Researcher: The target is a HEPN domain-containing protein from Parabacteroides: MIDDELRFNIVNYRLFSARNSLGEVLSLSRDQYFNAAISRMYYACFHAASALLINAGIEARTHTGVRQMLGKDFVQTGILSRDMSKFYTNLYSKRQSSDYDDFFDYTSEDIDELYPQAVAFIDAIEKIIKG

The starting minibinder is: SLEERDRRNERLLDRVVDEVLARVPDAGIPDEFLEAIVDDVIDKHAPLVGRPPDDSNEDLFRRLAREAKRRVREALR

Predicted starting complex, target first:
């Protein structure tokens, strides 16, 4: 088990990384790299979700594990809303299809719809961690 | 080809190691903090490796993360 100071530093690094990645979404979208923007948006939310789990002392080292434990320990308990769970699951699926080799291309309208939800998701997680 | 994919993966590892080294505060960094930095850097390069981390690619990304951490530790000696 890691000590509280190390946990605090890792959690803060993950939250900082989440916010930086969220800012990169806007830059990628502005330059019309929409599939990359979807992938980056997902990683922003993943790092925030990972920070939440680490803060609670919950081990999850895989993307599937993070999604499962987020649902079990935060959504089923009512700490995180079902709408945010649906958003994260949806974004997880969209990230899988945002591969450069896929036939599906996302649009600026997809980013416009999802980005405010990503901000709200990360905001909710920070509020839980801080408070 | 397999040879071309291996060369691409090696170039990715070199970039990841370089970027991680630039972010590591010192050689005494705890493993869990180093792992967080490695994960962040690999995620930034996910489009370059094709499919991003998911159930089907998890083993590949874990292997890359492990190897990147090993090379960073070696470079920090």
């Amino acid at each position: 088990m890691i000590d509280d100071e190390l946990r605090f530093n890792i959690v803060n690094y993950r939250l900082f990384s989440a916010r930086n990645s969220l800012g990169e979404v806007l830059s990628l979208s502005r330059d019309q790299y929409f599939n990359a923007a979807i992938s980056r948006m997902y990683y922003a939310c993943f790092h925030a979700a990972s920070a939440l789990l680490i803060n609670a002392g919950i081990e999850a080292r895989t993307h599937t594990g993070v999604r499962q434990m987020l649902g079990k320990d935060f959504v089923q308990t009512g700490i995180l809303s079902r709408d945010m769970s649906k958003f994260y699951t949806n974004l997880y699926s969209k990230r899988q299809s945002s591969d450069y080799d896929d036939f599906f291309d996302y649009t600026s309208e997809d980013i416009d719809e999802l980005y405010p939800q990503a901000v709200a998701f990360i905001d909710a997680i920070e509020k839980i961690i801080k408070g | 080809s397999l040879e071309e994919r291996d060369r691409r993966n090696e170039r990715l590892l070199d970039r990841v190691v370089d970027e991680v080294l630039a972010r590591v505060p010192d050689a005494g960094i705890p493993d869990e903090f180093l792992e967080a930095i490695v994960d962040d850097v690999i995620d930034k390069h996910a489009p370059l490796v094709g499919r991003p981390p998911d159930d089907s690619n998890e083993d590949l990304f874990r292997r890359l993360a492990r190897e990147a951490k090993r090379r960073v530790r070696e470079a920090l000696r």

Modeller: All structures and binding outcomes here are computed, and none has been checked by experiment.

Researcher: What happens when the binder takes proline 30 to alanine in a loop, plus phenylalanine 33 to leucine and aspartate 43 to isoleucine in helix 2?

Modeller: The starting design has no reliable placement on the target, so the old contacts are unknown. The predicted effect is negative, and the start remains the parent. The variant cannot be placed either, leaving the decline unexplained.

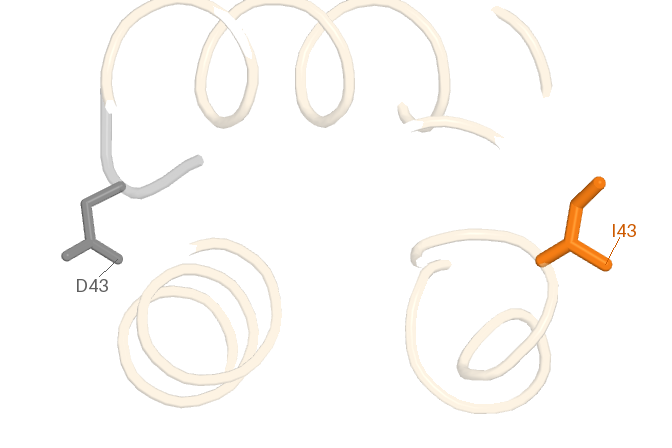
Aspartate 43 to isoleucine, with the old binder overlaid on the new pose, shows the old side chain in gray and the new in orange, while target residues, blue elsewhere, are too distant to appear. The close-ups each come from a single predicted structure, whose polar contacts are dashed; a bond that most other predictions lack is treated as absent in the text.

Researcher: And phenylalanine 33 to valine, with proline 53 to leucine in a loop?

Modeller: Again, the original contacts are unknown. Predicted affinity decreases, so both mutations are dropped. There is still no dependable pose to suggest why.

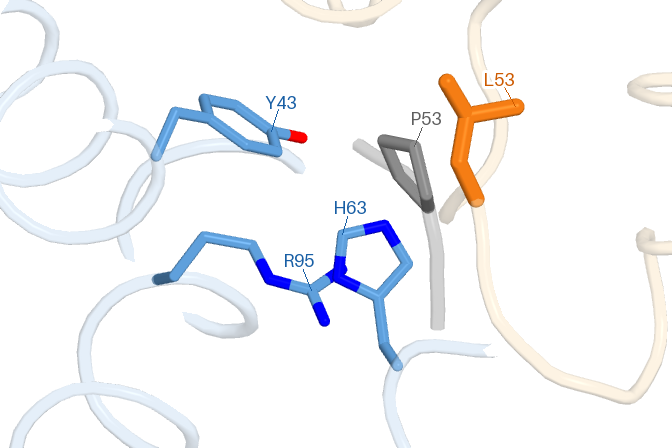
Proline 53 to leucine is shown with target Tyr43, His63 and Arg95.

Researcher: What about phenylalanine 33 to methionine and proline 53 to serine?

Modeller: From the same uncertain starting point, predicted binding is about unchanged, and the parent stays. Met33 rests against target Ile10 and Tyr13, plausible partners for a hydrophobic side chain, while Ser53 makes no lasting contact.

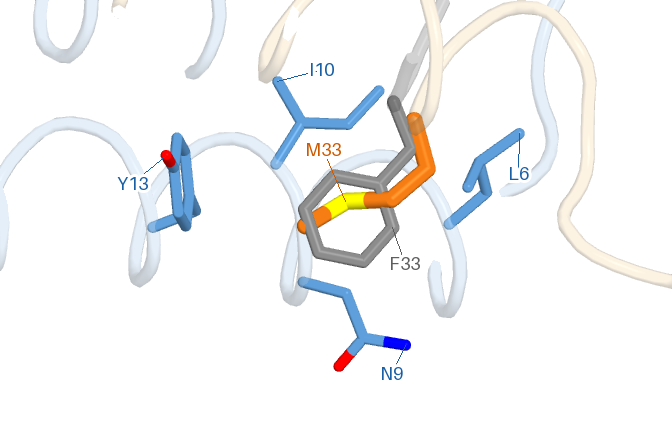
Phenylalanine 33 to methionine appears beside target Leu6, Asn9, Ile10 and Tyr13.

Researcher: How does asparagine 9 to tyrosine, in the binder's helix 1, fare?

Modeller: The asparagine has no known partner. The predicted effect is neutral, and the mutation is not kept. The tyrosine finds no consistent hold on the target, which may be why.

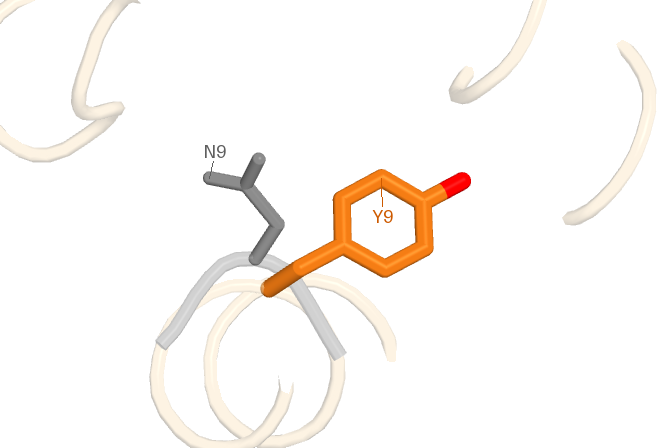
Asparagine 9 to tyrosine has no target residue near enough to draw.

Researcher: What comes of arginine 23 to lysine in helix 1, aspartate 40 to glutamate in helix 2, and arginine 51 to isoleucine in a loop?

Modeller: Their earlier contacts are also undefined. This variant is predicted to bind more tightly and becomes the parent, now with a credible pose. Glu40 hydrogen-bonds to target Tyr13 and Ser17 and lies against both and His47. Lys23 grazes target Tyr13, and Ile51 has no regular partner. Glutamate's extra methylene may bring its carboxylate within reach of the two hydroxyls, but this variant cannot separate the three mutations.

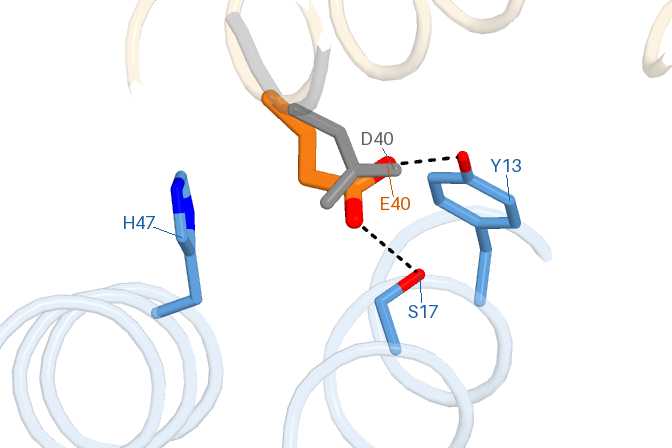
Aspartate 40 to glutamate is drawn with target Tyr13, Ser17 and His47.

Researcher: What does aspartate 43 to phenylalanine do alone?

Modeller: Binder Asp43 sits against target His47 and hydrogen-bonds to it. With phenylalanine, predicted affinity decreases, so aspartate stays. The pose becomes uncertain, probably because the bulky ring cannot accept the hydrogen bond that the carboxylate did.

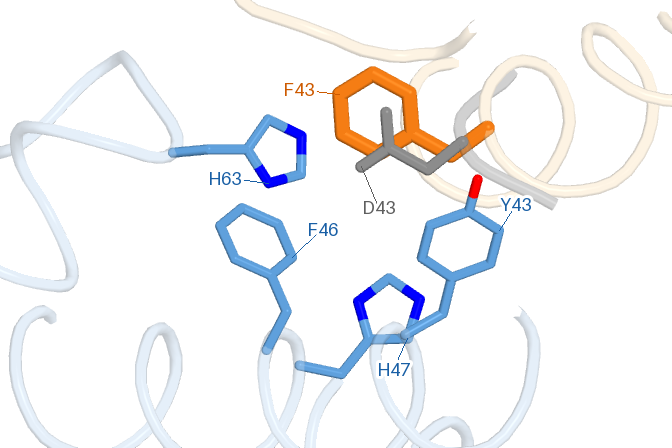
Aspartate 43 to phenylalanine appears among target Tyr43, Phe46, His47 and His63.

Researcher: And returning lysine 23 to arginine?

Modeller: Lys23 only brushes target Tyr13. The reversal has a negative predicted effect and is discarded. The binder loses its clear placement, so lysine appears to matter in this parent, although such a faint contact hardly explains the preference between two positive side chains.

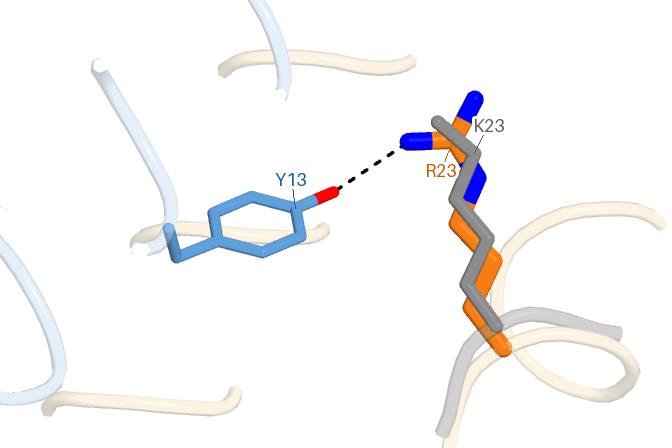
Lysine 23 to arginine is shown beside target Tyr13.

Researcher: How about two loop mutations, proline 30 to leucine and aspartate 54 to threonine?

Modeller: Pro30 leans on target Leu6, while Asp54 touches and hydrogen-bonds to target Tyr100. The variant is predicted to bind far more weakly, and the parent stands. No reliable pose remains. Losing proline's rigidity, aspartate's carboxylate or both could be responsible.

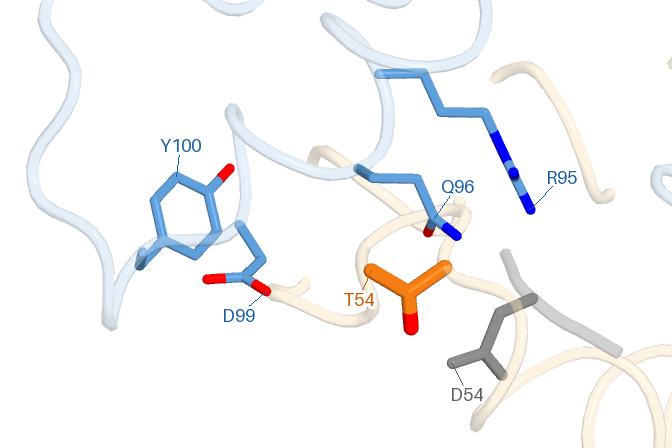
Aspartate 54 to threonine is drawn with target Arg95, Gln96, Asp99 and Tyr100.

Researcher: What about arginine 5 to glutamate in helix 1 and lysine 44 to histidine in helix 2?

Modeller: Arg5 has no persistent contact, and Lys44 forms a salt bridge with target Glu24. Predicted affinity increases, and both mutations carry forward. His44 hydrogen-bonds to Glu24 and rests against target Arg40, adding a backbone hydrogen bond there. Elsewhere, binder Phe33 gains packing against target Asn9, and binder Asp55 against target His63. A compact, largely neutral ring may suit a spot between opposite charges better than lysine does. Glu5 remains unengaged, though an indirect contribution is possible.

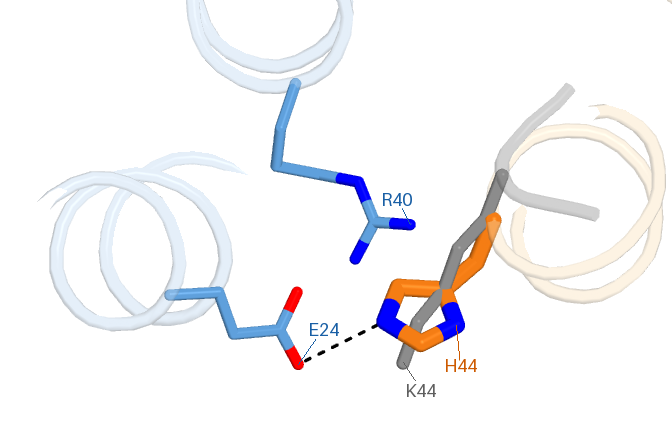
Lysine 44 to histidine appears with target Glu24 and Arg40.

Researcher: Suppose helix 2 takes isoleucine 37 to valine and aspartate 39 to glutamine, and the following loop takes proline 52 to glutamine?

Modeller: On the target, Ile37 meets Tyr13, Asp39 grazes Arg14, and Pro52 lies against Asp99 and Tyr100. Predicted affinity holds roughly level, so the parent is retained. Val37 and Gln52 keep the same partners, and Gln39 hydrogen-bonds to Arg14, but binder Phe33 loses target Asn9. The gain and loss may offset each other.

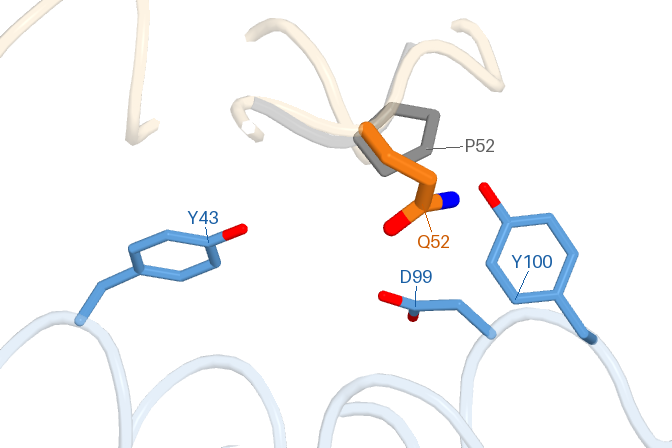
Proline 52 to glutamine is shown with target Tyr43, Asp99 and Tyr100.

Researcher: What follows from alanine 36 to methionine in helix 2, with proline 53 to histidine and aspartate 55 to glutamine in the loop?

Modeller: Ala36 touches target Ile10. Pro53 rests on target Tyr43 and makes backbone hydrogen bonds to it and His63. Asp55 nestles against target Thr62 and His63, hydrogen-bonding to Thr64 and to the backbone of His63 and Thr64. The predicted effect is strongly negative, and none is kept. The binder can no longer be placed with confidence. Larger side chains may crowd these close contacts or reshape the loop, but their separate effects are unknown.

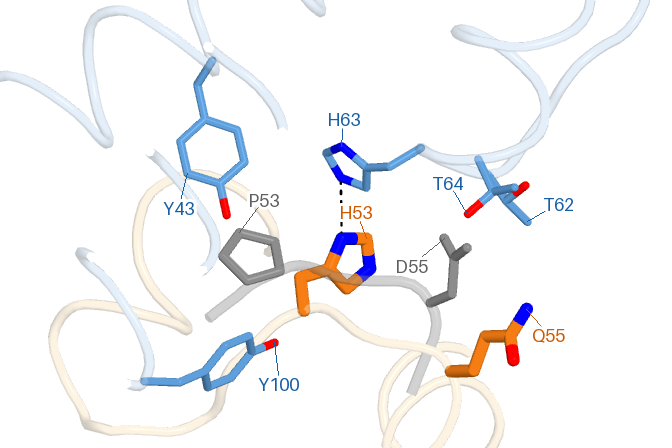
Proline 53 to histidine and aspartate 55 to glutamine appear with target Tyr43, Thr62, His63, Thr64 and Tyr100.

Researcher: And aspartate 39 to serine, with glutamate 58 to tyrosine in helix 3?

Modeller: Asp39 just reaches target Arg14, and Glu58 has a salt bridge with target Arg61. The predicted effect is positive, making this the parent. Ser39 hydrogen-bonds to Arg14, while Tyr58 lies against target Arg61 and Thr62. Binder Arg62 also no longer sits close to the like-charged Arg61. Aromatic packing, the new hydrogen bond and reduced repulsion may together outweigh the lost salt bridge.

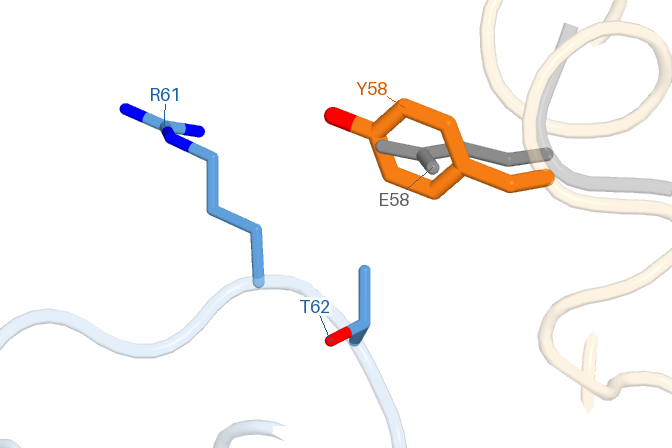
Glutamate 58 to tyrosine is drawn beside target Arg61 and Thr62.

Researcher: How does aspartate 43 to serine fare with glycine 50 to glutamate in the loop?

Modeller: Asp43 still hydrogen-bonds to target His47, whereas Gly50 has no stable partner. Predicted affinity decreases sharply, leaving the parent in place. With the pose unresolved, the cause is a guess: serine may be too short for His47, or the loop may need glycine's flexibility.

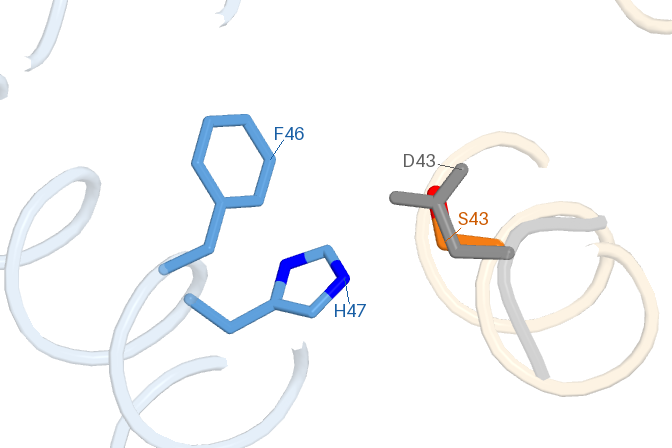
Aspartate 43 to serine is overlaid on the parent's pose near target Phe46 and His47.

Researcher: What about aspartate 43 to glutamate and aspartate 55 to glycine?

Modeller: Asp43 engages target His47, and Asp55 holds the target loop from Thr62 to Thr64. This pair is predicted to bind much more weakly and is set aside. No trustworthy pose emerges. Glutamate keeps the charge but may overreach, while glycine removes the side chain that bonded to the loop. Either could account for the drop.

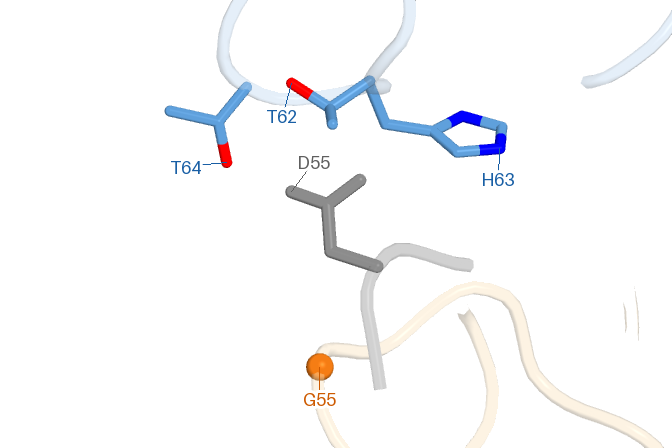
Aspartate 55 to glycine is overlaid on the parent's pose beside target Thr62, His63 and Thr64.

Researcher: And valine 49 to isoleucine, at the end of helix 2?

Modeller: Val49 makes no sustained contact with the target. Predicted affinity increases, and the mutation joins the parent. Ile49 has no steady partner either, but binder Asp43 now touches target Tyr43, while Ala36 and Pro53 lose their packing against target Ile10 and Tyr43, respectively. The added methylene may adjust how the helix sits, though the contacts do not clearly explain the gain.

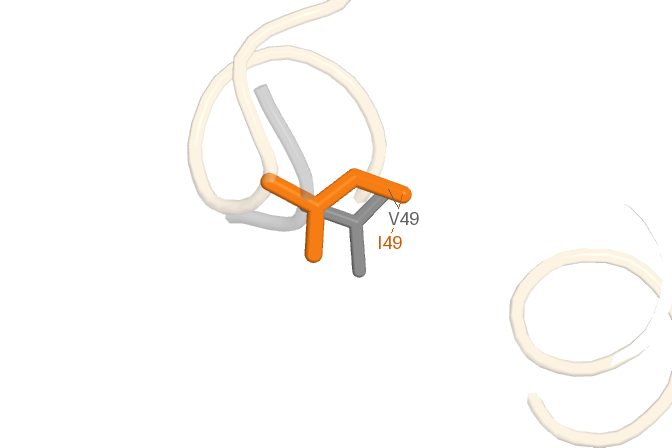
Valine 49 to isoleucine is shown with no target residue in drawing range.

Researcher: What happens with asparagine 9 to tyrosine and aspartate 43 to serine together?

Modeller: Binder Asn9 has no regular contact, while Asp43 touches target Tyr43 and His47 and hydrogen-bonds to the latter. The predicted effect is heavily negative, so neither is adopted. The placement becomes unreliable. Since the tyrosine alone was neutral earlier, losing Asp43 is the likelier cause, although that comparison involved a different parent.

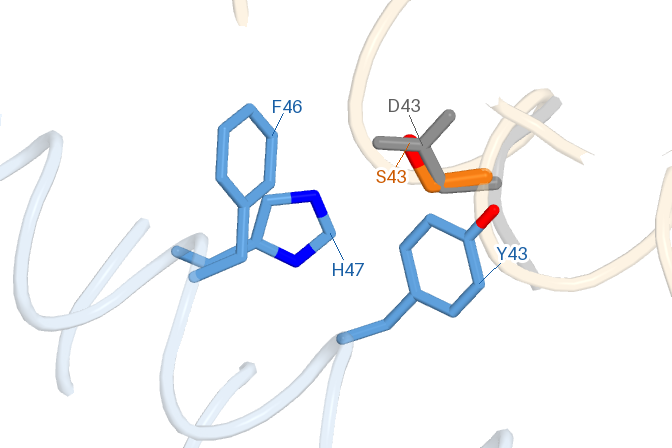
Aspartate 43 to serine is overlaid on the parent's pose with target Tyr43, Phe46 and His47.

Researcher: Which design comes out best overall?

Modeller: The variant that added Ile49, which also carries Glu5, Lys23, Ser39, Glu40, His44, Ile51 and Tyr58. It has a confidently modelled interface and is predicted to bind far more tightly than the start. Its sequence is: SLEEEDRRNERLLDRVVDEVLAKVPDAGIPDEFLEAIVSEVIDHHAPLIGIPPDDSNYDLFRRLAREAKRRVREALR

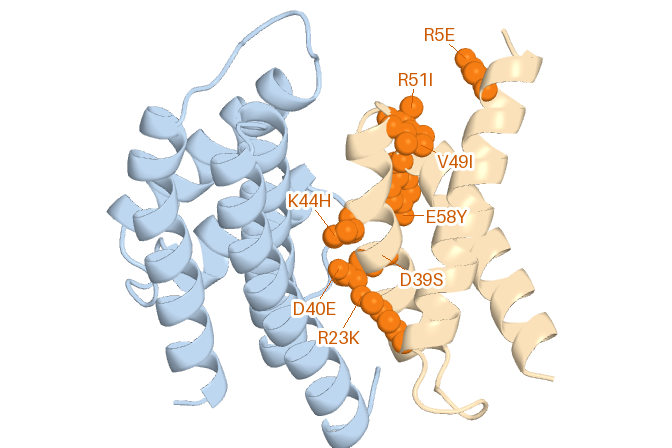
The final complex shows the target in pale blue and the binder in pale orange, with side chains that differ from the start as orange spheres.

Researcher: What does this target want from a binder?

Modeller: The predictions favor an interface carried by helix 2 and the loop after it. At one end, binder Pro30, Phe33 and Ile37 supply hydrophobic surface for target Leu6, Ile10 and Tyr13. Lysine is favored over arginine at binder position 23, and in the final model it hydrogen-bonds to Tyr13.

Along helix 2, the models favor polar side chains of suitable reach: Ser39 for target Arg14, Glu40 for Tyr13 and Ser17, Asp43 for His47, and His44 for Glu24 and Arg40. In the loop, Pro53 makes backbone hydrogen bonds to target Tyr43, His63 and Arg95, Asp54 pairs with target Arg95 and Gln96, and Asp55 bonds to target His63 and Thr64. Beyond it, aromatic Tyr58 covers target Arg61 and Thr62. Isoleucine is preferred to valine at binder position 49 despite lacking direct contact.

The predictions argue most consistently against replacing Asp43, since every variant that did so fared worse, though only phenylalanine was tried alone. Changing Pro30, Asp54 or Asp55 also looks risky, on evidence from combined mutations. Salt bridges need not always be preserved, as two variants gained predicted affinity while trading one for ring packing and hydrogen bonds.